# Designing a minibinder against a Paraburkholderia HxlR-family regulator

The target is an HxlR-family transcriptional regulator from Paraburkholderia.

Target sequence: MTCEVDEVFFADCAARSFFDQVANKWSVMILTLLTRKPTRFNEIKRRLEGVTHKALTQALRRLERNGLIARAVLNTSPVAVEYSITELGRTLQVPFGAVYAWSIEHLDEIDQAQKVYDQHAP

Starting binder, 67 residues: SEEDFEDLLFEEYEKEGREYLRKEMPDLSEDDIDDLLYVFLTKMEEMDGGISLEEFMERLKEFVRAQ

The predicted pose of the binder on its target:
């Protein structure tokens, strides 16, 4: 399985397709939430301030399709859907959490770099 | 494109379905409506082709009665 030759990353590499689907803020936050406990759709939506119903539906579908979360229908009144993280999802959450921690640790440095750049942008 | 068309239908049908649920099940909180509507919409996504709003609403009414 070849994803690069001579420092060129191929567009049809399966890993690129995977990253396109899940390497985004909603997927990172969803996996983080679900690491703590299985969570109903309405609670996920509430905890992701600013997410639309459509955007959340798409993110959950992609995560489920890639085997990172599992869906269960709860026989409650009214009926609800609950998501849980899979073992595969937990392995992905580890590096995702590390990237998030890195960003928090370096926010001041990143802010300063952005200000310098914006002062020189046309 | 077909993806843009489905996006517009999703938003319109979601809006109409939510309004119906508020009217028919006034004791439900907005959070409960979110859950119920999501379950229904995931079932509808398993069906082929575009359905009319009238058919969508008829199936939603049937779904609600089964709850």
């Amino acid at each position: 399985m070849t994803c690069e030759v001579d420092e060129v990353f191929f567009a049809d590499c399966a890993a690129r397709s995977f990253f396109d689907q899940v390497a985004n803020k909603w997927s990172v936050m969803i996996l983080t939430l679900l690491t703590r406990k299985p969570t109903r759709f309405n609670e996920i939506k509430r905890r992701l301030e600013g997410v639309t119903h459509k955007a959340l539906t798409q993110a959950l579908r992609r995560l489920e399709r890639n085997g990172l979360i599992a869906r269960a229908v709860l026989n409650t009144s009214p009926v609800a859907v609950e998501y849980s993280i899979t073992e595969l999802g937990r392995t992905l959450q580890v590096p995702f959490g590390a990237v998030y921690a890195w960003s928090i640790e370096h926010l001041d440095e990143i802010d300063q770099a952005q200000k310098v750049y914006d002062q020189h942008a046309p | 494109s077909e993806e843009d068309f489905e996006d517009l239908l999703f938003e319109e049908y979601e809006k109409e379905g939510r309004e119906y649920l508020r009217k028919e099940m006034p004791d439900l909180s907005e959070d409960d409506i979110d859950d119920l509507l999501y379950v229904f919409l995931t079932k509808m996504e398993e069906m082929d082709g575009g359905i009319s709003l009238e058919e969508f609403m008829e199936r939603l009414k049937e779904f609600v009665r089964a709850q």

All structures and binding effects here are model predictions, and experiments might show something different.

## Helix 2 and its target partners

L41F on the binder leaves predicted binding about level with the starting design. The leucine, in helix 2, rests against target H53, and the phenylalanine does the same. The larger ring finds no additional partner, so the starting design remains the current lead.

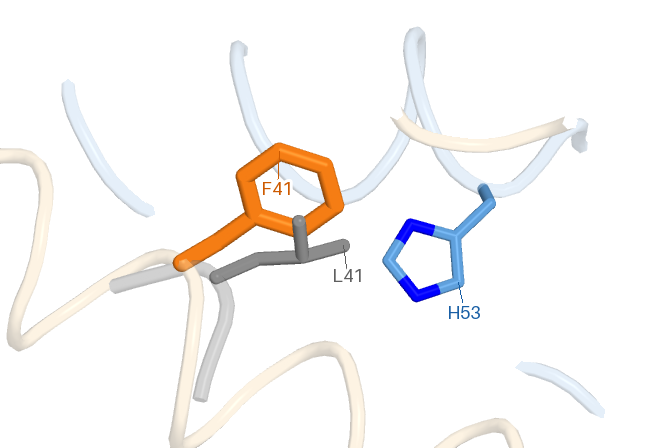
L41F beside target H53, with the old side chain in gray, the new one in orange and target residues in blue. In every panel, a dashed line is a polar contact in that particular model; a bond that most other predictions lack is treated as absent in the text.

Within the binder, the E45Y substitution increases predicted affinity for the target. The glutamate, further along helix 2, forms a salt bridge with target R61, whereas the tyrosine lies against that arginine. An aromatic face can suit arginine's flat, charged group, which may explain the gain. Elsewhere, binder F10 reaches target T57, binder D34 gains a backbone hydrogen bond to target H53, and binder R18 no longer sits near the like-charged target K45. This design becomes the current lead.

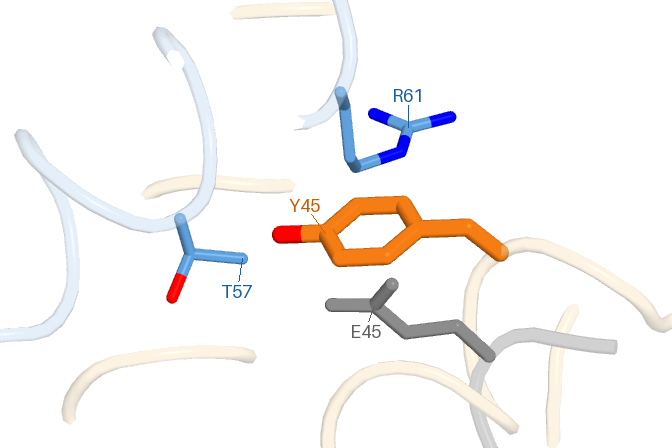
E45Y with target T57 and R61.

With D31M, the modelled association with the target deteriorates sharply. Near the start of helix 2, the aspartate touches target N42, makes a backbone hydrogen bond to it and pairs with target R46. With methionine, the binder cannot be placed reliably. The longer side chain may fit poorly at this polar site, and it is not kept.

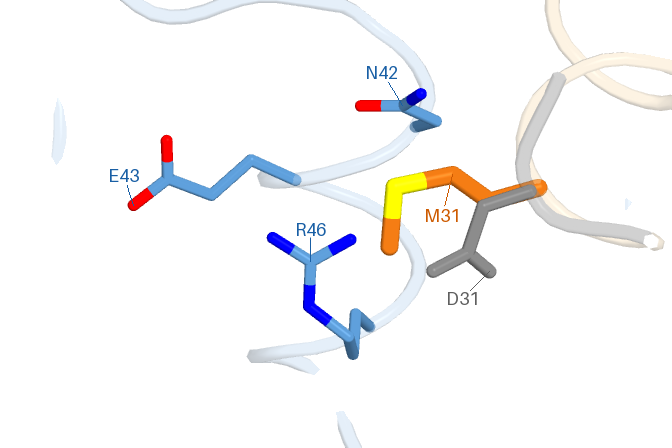
D31M laid onto the earlier pose, with target N42, E43 and R46.

## Helices 1 and 2 across the target surface

Judged against the current lead, the E14Y/L36Y/L41F design has a looser predicted hold. Binder Y14 keeps the glutamate's contact with target H53, Y36 adds target V79 to the leucine's contact with P78, and position 41 goes from grazing target H53 to grazing T57. Binder E6 and E11 gain contacts, but F10 loses target H53 and T57, and binder D34 no longer rests against target K45. The added rings may disturb the existing fit, though none can be singled out. The lead is unchanged.

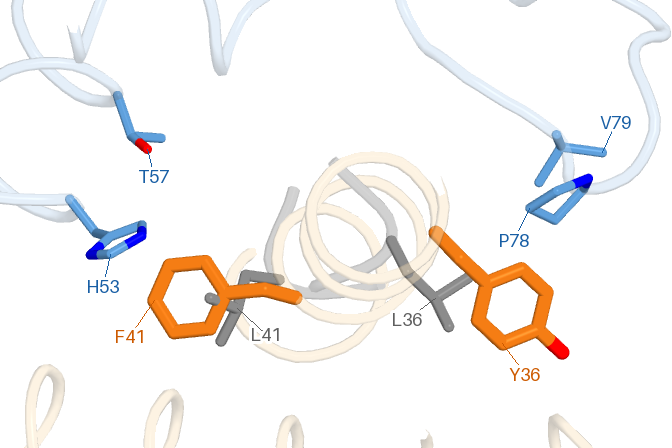
L36Y and L41F with target H53, T57, P78 and V79.

E3D/F10D/E11M yields a much looser predicted binder and is set aside. In the lead, binder E3, in the N-terminal loop, pairs with target R62. In helix 1, F10 lies against target H53, K54 and T57, while E11 pairs with K54. The new design has no dependable placement. Losing both a broad ring and a charge beside the target lysine is a plausible cause.

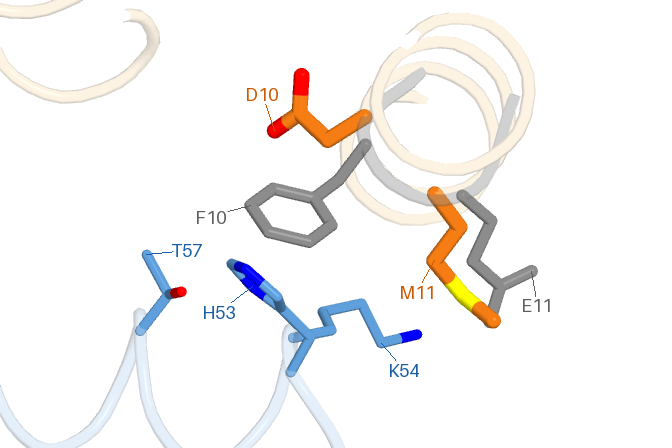
F10D and E11M laid onto the earlier pose, with target H53, K54 and T57.

E3L/T42D/Y45E on the binder sends predicted binding far below the current lead, which stays. The substitutions remove the charge facing target R62, replace a helix 2 threonine that hydrogen-bonds to target R71, and take the ring away from target R61. No trustworthy complex emerges. Because the starting design docks with E45, that reversal alone probably does not explain so large a drop.

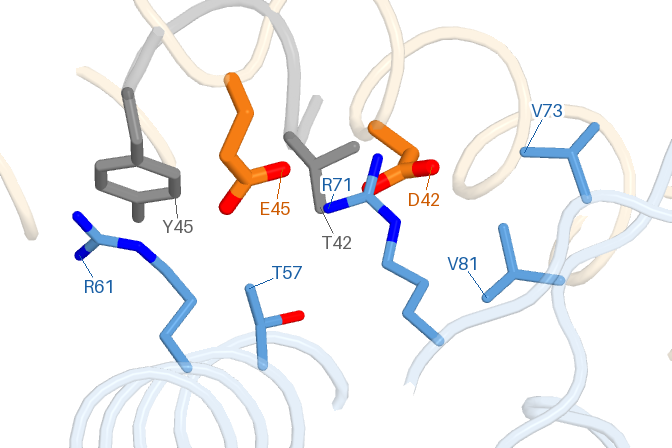
Y45E and T42D laid onto the earlier pose, with target residues including R61 and R71.

The E6N/D7V/D35Y substitutions greatly decrease predicted affinity, leave the binding position uncertain and are dropped. Binder E6 only brushes target R61, but D7, also in helix 1, pairs with target K54 and hydrogen-bonds to Q58. In helix 2, binder D35 forms a salt bridge with target R40 and hydrogen bonds to both the side chain and backbone of N42. Valine and tyrosine are unlikely to reproduce these charged networks, although their separate costs are unknown.

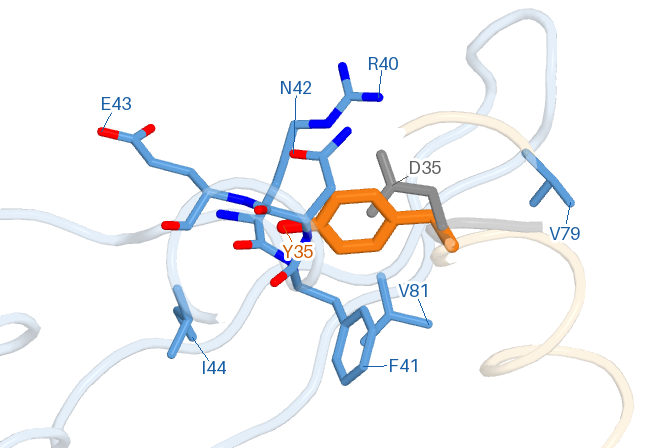
D35Y laid onto the earlier pose, with target residues including R40, F41 and N42.

## Around target H53 and K54

With F10Q, the predicted association deteriorates severely, and the model finds no convincing arrangement. This time the loss of the binder's ring from target H53, K54 and T57 is the only change. Glutamine can make hydrogen bonds but offers no comparable rigid surface, which suggests that this patch needs an aromatic side chain. The lead keeps F10.

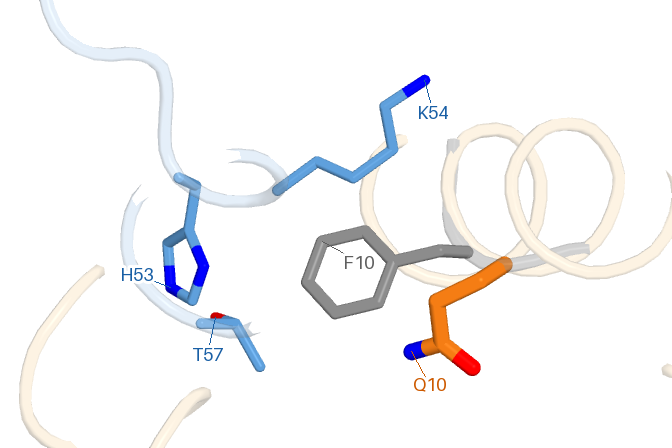
F10Q laid onto the earlier pose, with target H53, K54 and T57.

Compared with the current lead, the E11D design's computed hold on the target is firmer. The aspartate retains the salt bridge with target K54 and also nestles against the lysine. A side chain shorter by one carbon may allow a closer fit at the same charge. Binder L41 gains contact with target H53, while binder D34 loses its backbone hydrogen bond there. This design is the new lead.

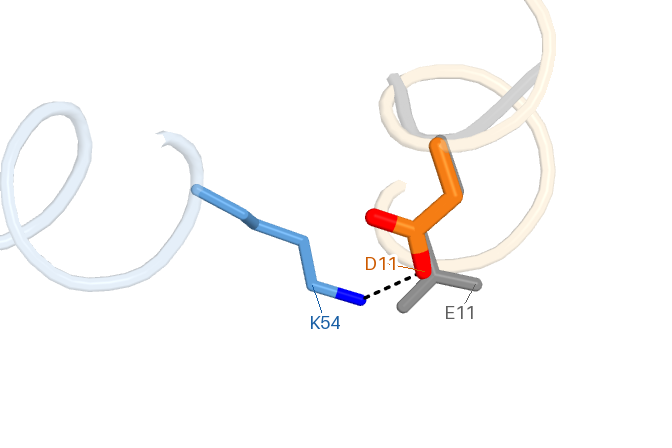
E11D with target K54.

E14D yields a looser binder in the prediction and is not carried forward. The glutamate, one turn further along helix 1, rests against target H53. The aspartate makes a hydrogen bond instead, and binder L41 loses its contact with that histidine. Side-chain reach and surface contact may be worth more here than the new bond.

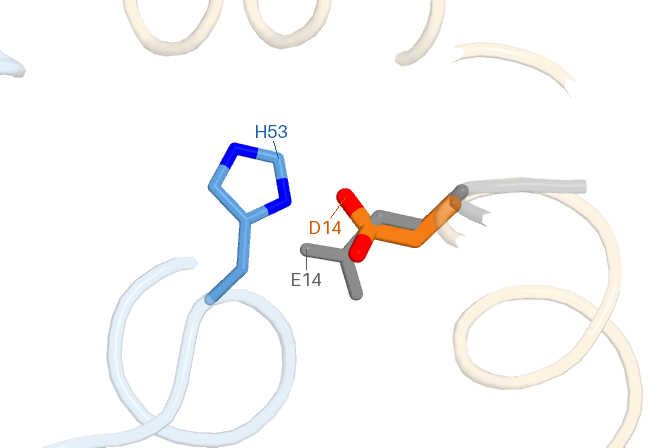
E14D with target H53.

F10Y/D31G/F63Y on the binder raises predicted binding far above the current lead. Y10 keeps the ring against target H53, K54 and T57 and adds hydrogen bonds to H53 and T57. G31 gives up the salt bridge with target R46 but keeps the backbone bond to N42, which needs no side chain. In helix 3, where F63 only skims target V79, Y63 rests against it and hydrogen-bonds to its backbone. Binder D34 also regains its bond to target H53, as binder L41 loses contact.

Both tyrosines add a hydroxyl to an existing ring, a plausible way to gain polar bonds without sacrificing surface. The credit cannot be divided, and all three substitutions enter the lead.

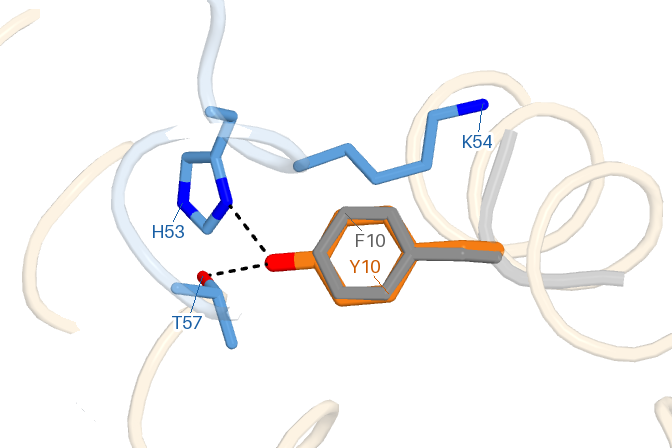
F10Y with target H53, K54 and T57.

The E14D/L28M/L37H substitutions sharply decrease modelled affinity. Binder D14 scarcely reaches target H53, M28 in the loop before helix 2 keeps the leucine's contact with target P78, and H37 in helix 2 is as marginal at target H53 as L37. Despite small gains elsewhere, binder Y10 loses its contact with target H53, binder D34 loses its backbone bond there, and binder R18 again approaches target K45. Erosion around the histidine may explain the drop, with E14D a likely contributor given its effect alone. The lead stands.

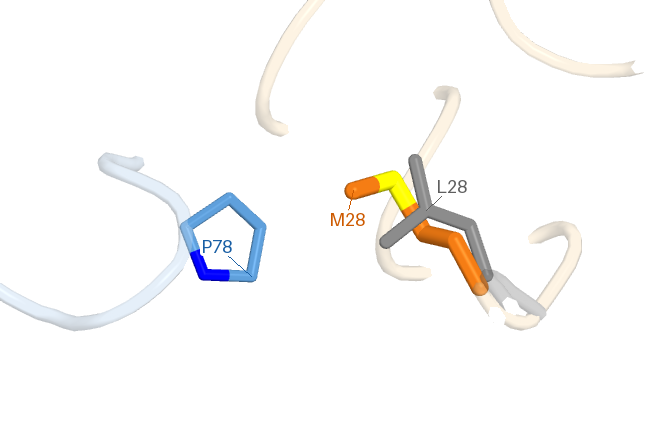
L28M with target P78.

## The start of helix 2

With D35I, the predicted association falls away steeply, leaving no reliable docking. This isolates the binder aspartate that pairs with target R40, hydrogen-bonds to N42 and touches A80. Isoleucine is similar in length, but its side chain has neither charge nor hydrogen-bonding groups. The polar network therefore seems essential, and D35 stays.

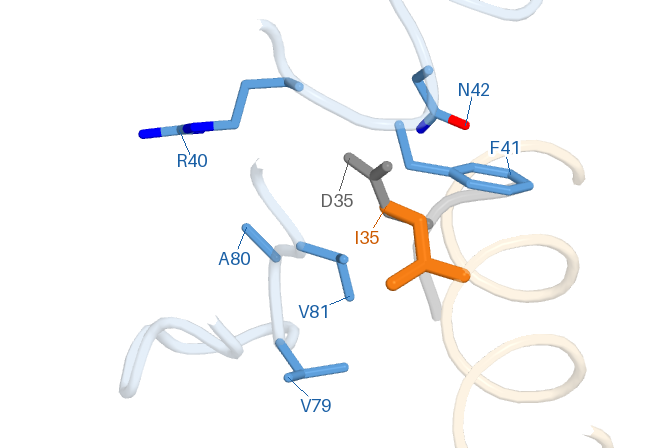
D35I with target residues including R40, N42 and A80.

Against the current lead, the D32K design's predicted hold is far looser, and its position on the target is unresolved. The aspartate's only steady contact is with target P78, which hardly explains such a loss. A long, positive lysine might be repelled by nearby target R40 or upset the start of the binder's helix. D32 is retained.

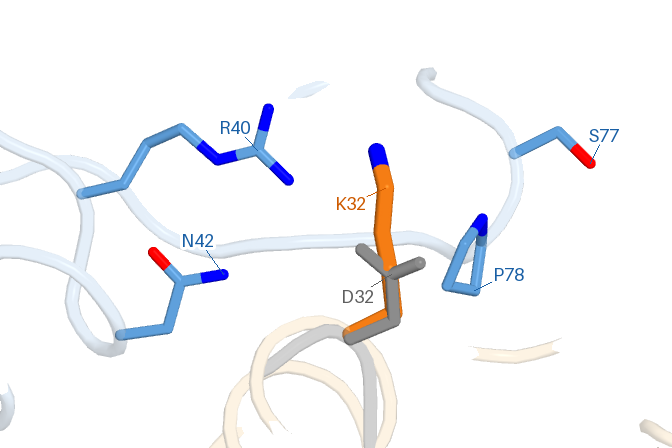
D32K laid onto the earlier pose, with target R40, N42, S77 and P78.

## The centre and edges of the interface

E3Y/L28W/Y38H yields a tighter predicted binder. Binder E3 has no steady partner in the current lead, whereas Y3 hydrogen-bonds to target R62. W28 takes over the leucine's contact with target P78, and aromatic rings often sit well against proline. In mid-helix 2, H38 gives up the tyrosine's contacts with target H53, L60 and V81, keeps F41, T57 and Y83, and adds a hydrogen bond to T57 alongside the one to Y83.

At the edges, binder E2 and E46 form salt bridges with target R62 and R71, respectively, and binder Q67 hydrogen-bonds to target S77. The gain may be spread over these sites, and the three substitutions join the lead together.

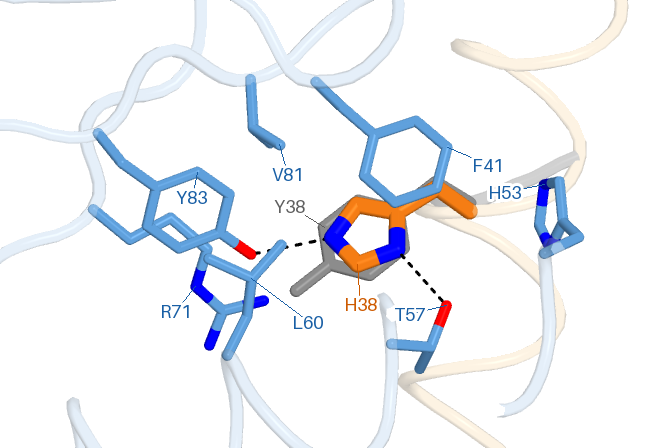
Y38H with target residues including F41, T57 and Y83.

G31E on the binder brings predicted binding down sharply. The glycine's backbone bond to target N42 disappears, the glutamate only grazes target R40, and the binder shifts. Binder D4 and E6 now pair with target K54, but the links from binder E2, D7 and Y10 to target R62, Q58 and T57, respectively, break. Taken with D31M, this suggests that long side chains obstruct a close backbone approach, even when acidic. The lead keeps glycine.

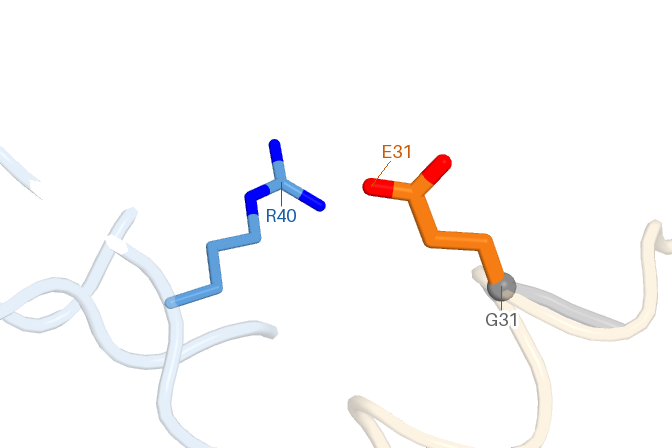
G31E with target R40, the old binder laid onto the new pose.

The L37R/E46Q/Y63H substitutions greatly decrease computed affinity, and no credible complex is found. R37 introduces a positive charge where leucine just reaches target H53, and Q46 removes the charge paired with target R71. H63 shortens the side chain that lies against target P78 and V79 and bonds to the V79 backbone. Any of these could contribute, and none is kept.

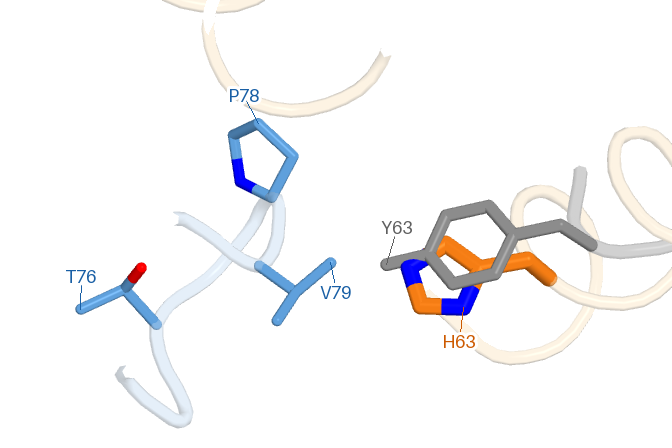
Y63H with target T76, P78 and V79.

With Y3N/E14D/D34H, the modelled association deteriorates greatly. Binder N3 loses the tyrosine's bond to target R62, and D14 again hardly reaches target H53. In helix 2, H34 touches target N42 and H53 but loses the aspartate's salt bridge with K45, contact with F41 and backbone bond to H53. The links from binder E2 to target R62 and binder G31 to target N42 also vanish. The damage appears widely spread, and the lead is unchanged.

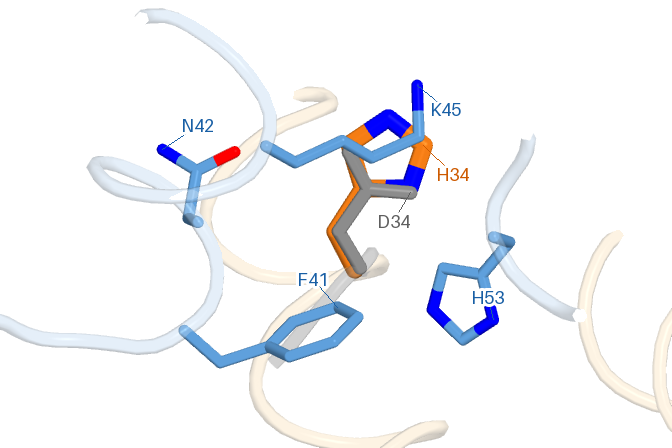
D34H with target F41, N42, K45 and H53.

Judged against the current lead, the Y3H/D11W/L37V design has a far looser predicted hold and is not adopted. Neither H3 nor W11 finds a steady partner, so their predecessors' bonds to target R62 and K54 are lost, along with the salt bridge from binder E2 to target R62. Binder V37 settles against target H53 and binder D7 pairs with target K54, but these gains apparently cannot make up for the losses.

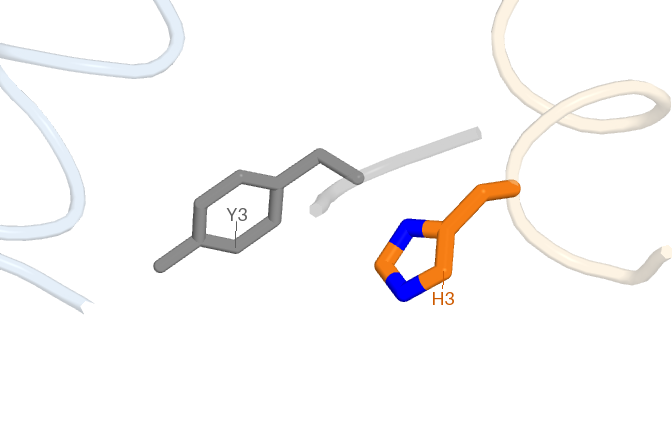
Y3H, with the old binder laid onto the new pose and no target residue close enough to draw.

## The interface as a whole

The best design carries E3Y/F10Y/E11D/L28W/D31G/Y38H/E45Y/F63Y. It is predicted to bind far better than the start, with a confidently modelled interface.

Final binder: SEYDFEDLLYDEYEKEGREYLRKEMPDWSEGDIDDLLHVFLTKMYEMDGGISLEEFMERLKEYVRAQ

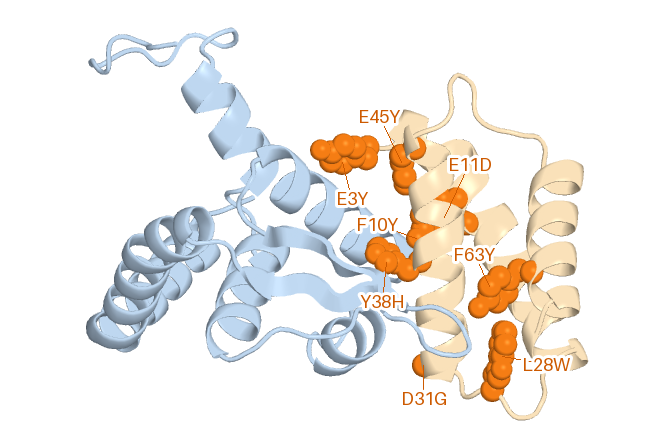
The final complex, with the target in pale blue, the binder in pale orange and side chains that differ from the start as orange spheres.

In helix 1, the predictions favor an aromatic ring at binder position 10 against target H53, K54 and T57, with tyrosine adding hydrogen bonds. They also favor aspartate at 11 beside target K54 and glutamate over aspartate at 14. In helix 2, they favor a small residue at 31, aspartate at 32, aspartate at 35 for target R40 and N42, and tyrosine at 45 against target R61.

Other preferences are less certain because they come from combined substitutions. These include binder D7 and D34 near the target's lysines, E46 facing target R71, H38 by target T57 and Y83, Y3 at target R62, and W28 and Y63 against the target's P78–V79 loop.

The predictions argue against removing the ring at binder position 10, placing long side chains at 31, putting lysine at 32 or making 35 hydrophobic. Overall, they favor acidic groups facing the target's basic residues, well-placed aromatic rings, and room for helix 2 to approach target N42 closely.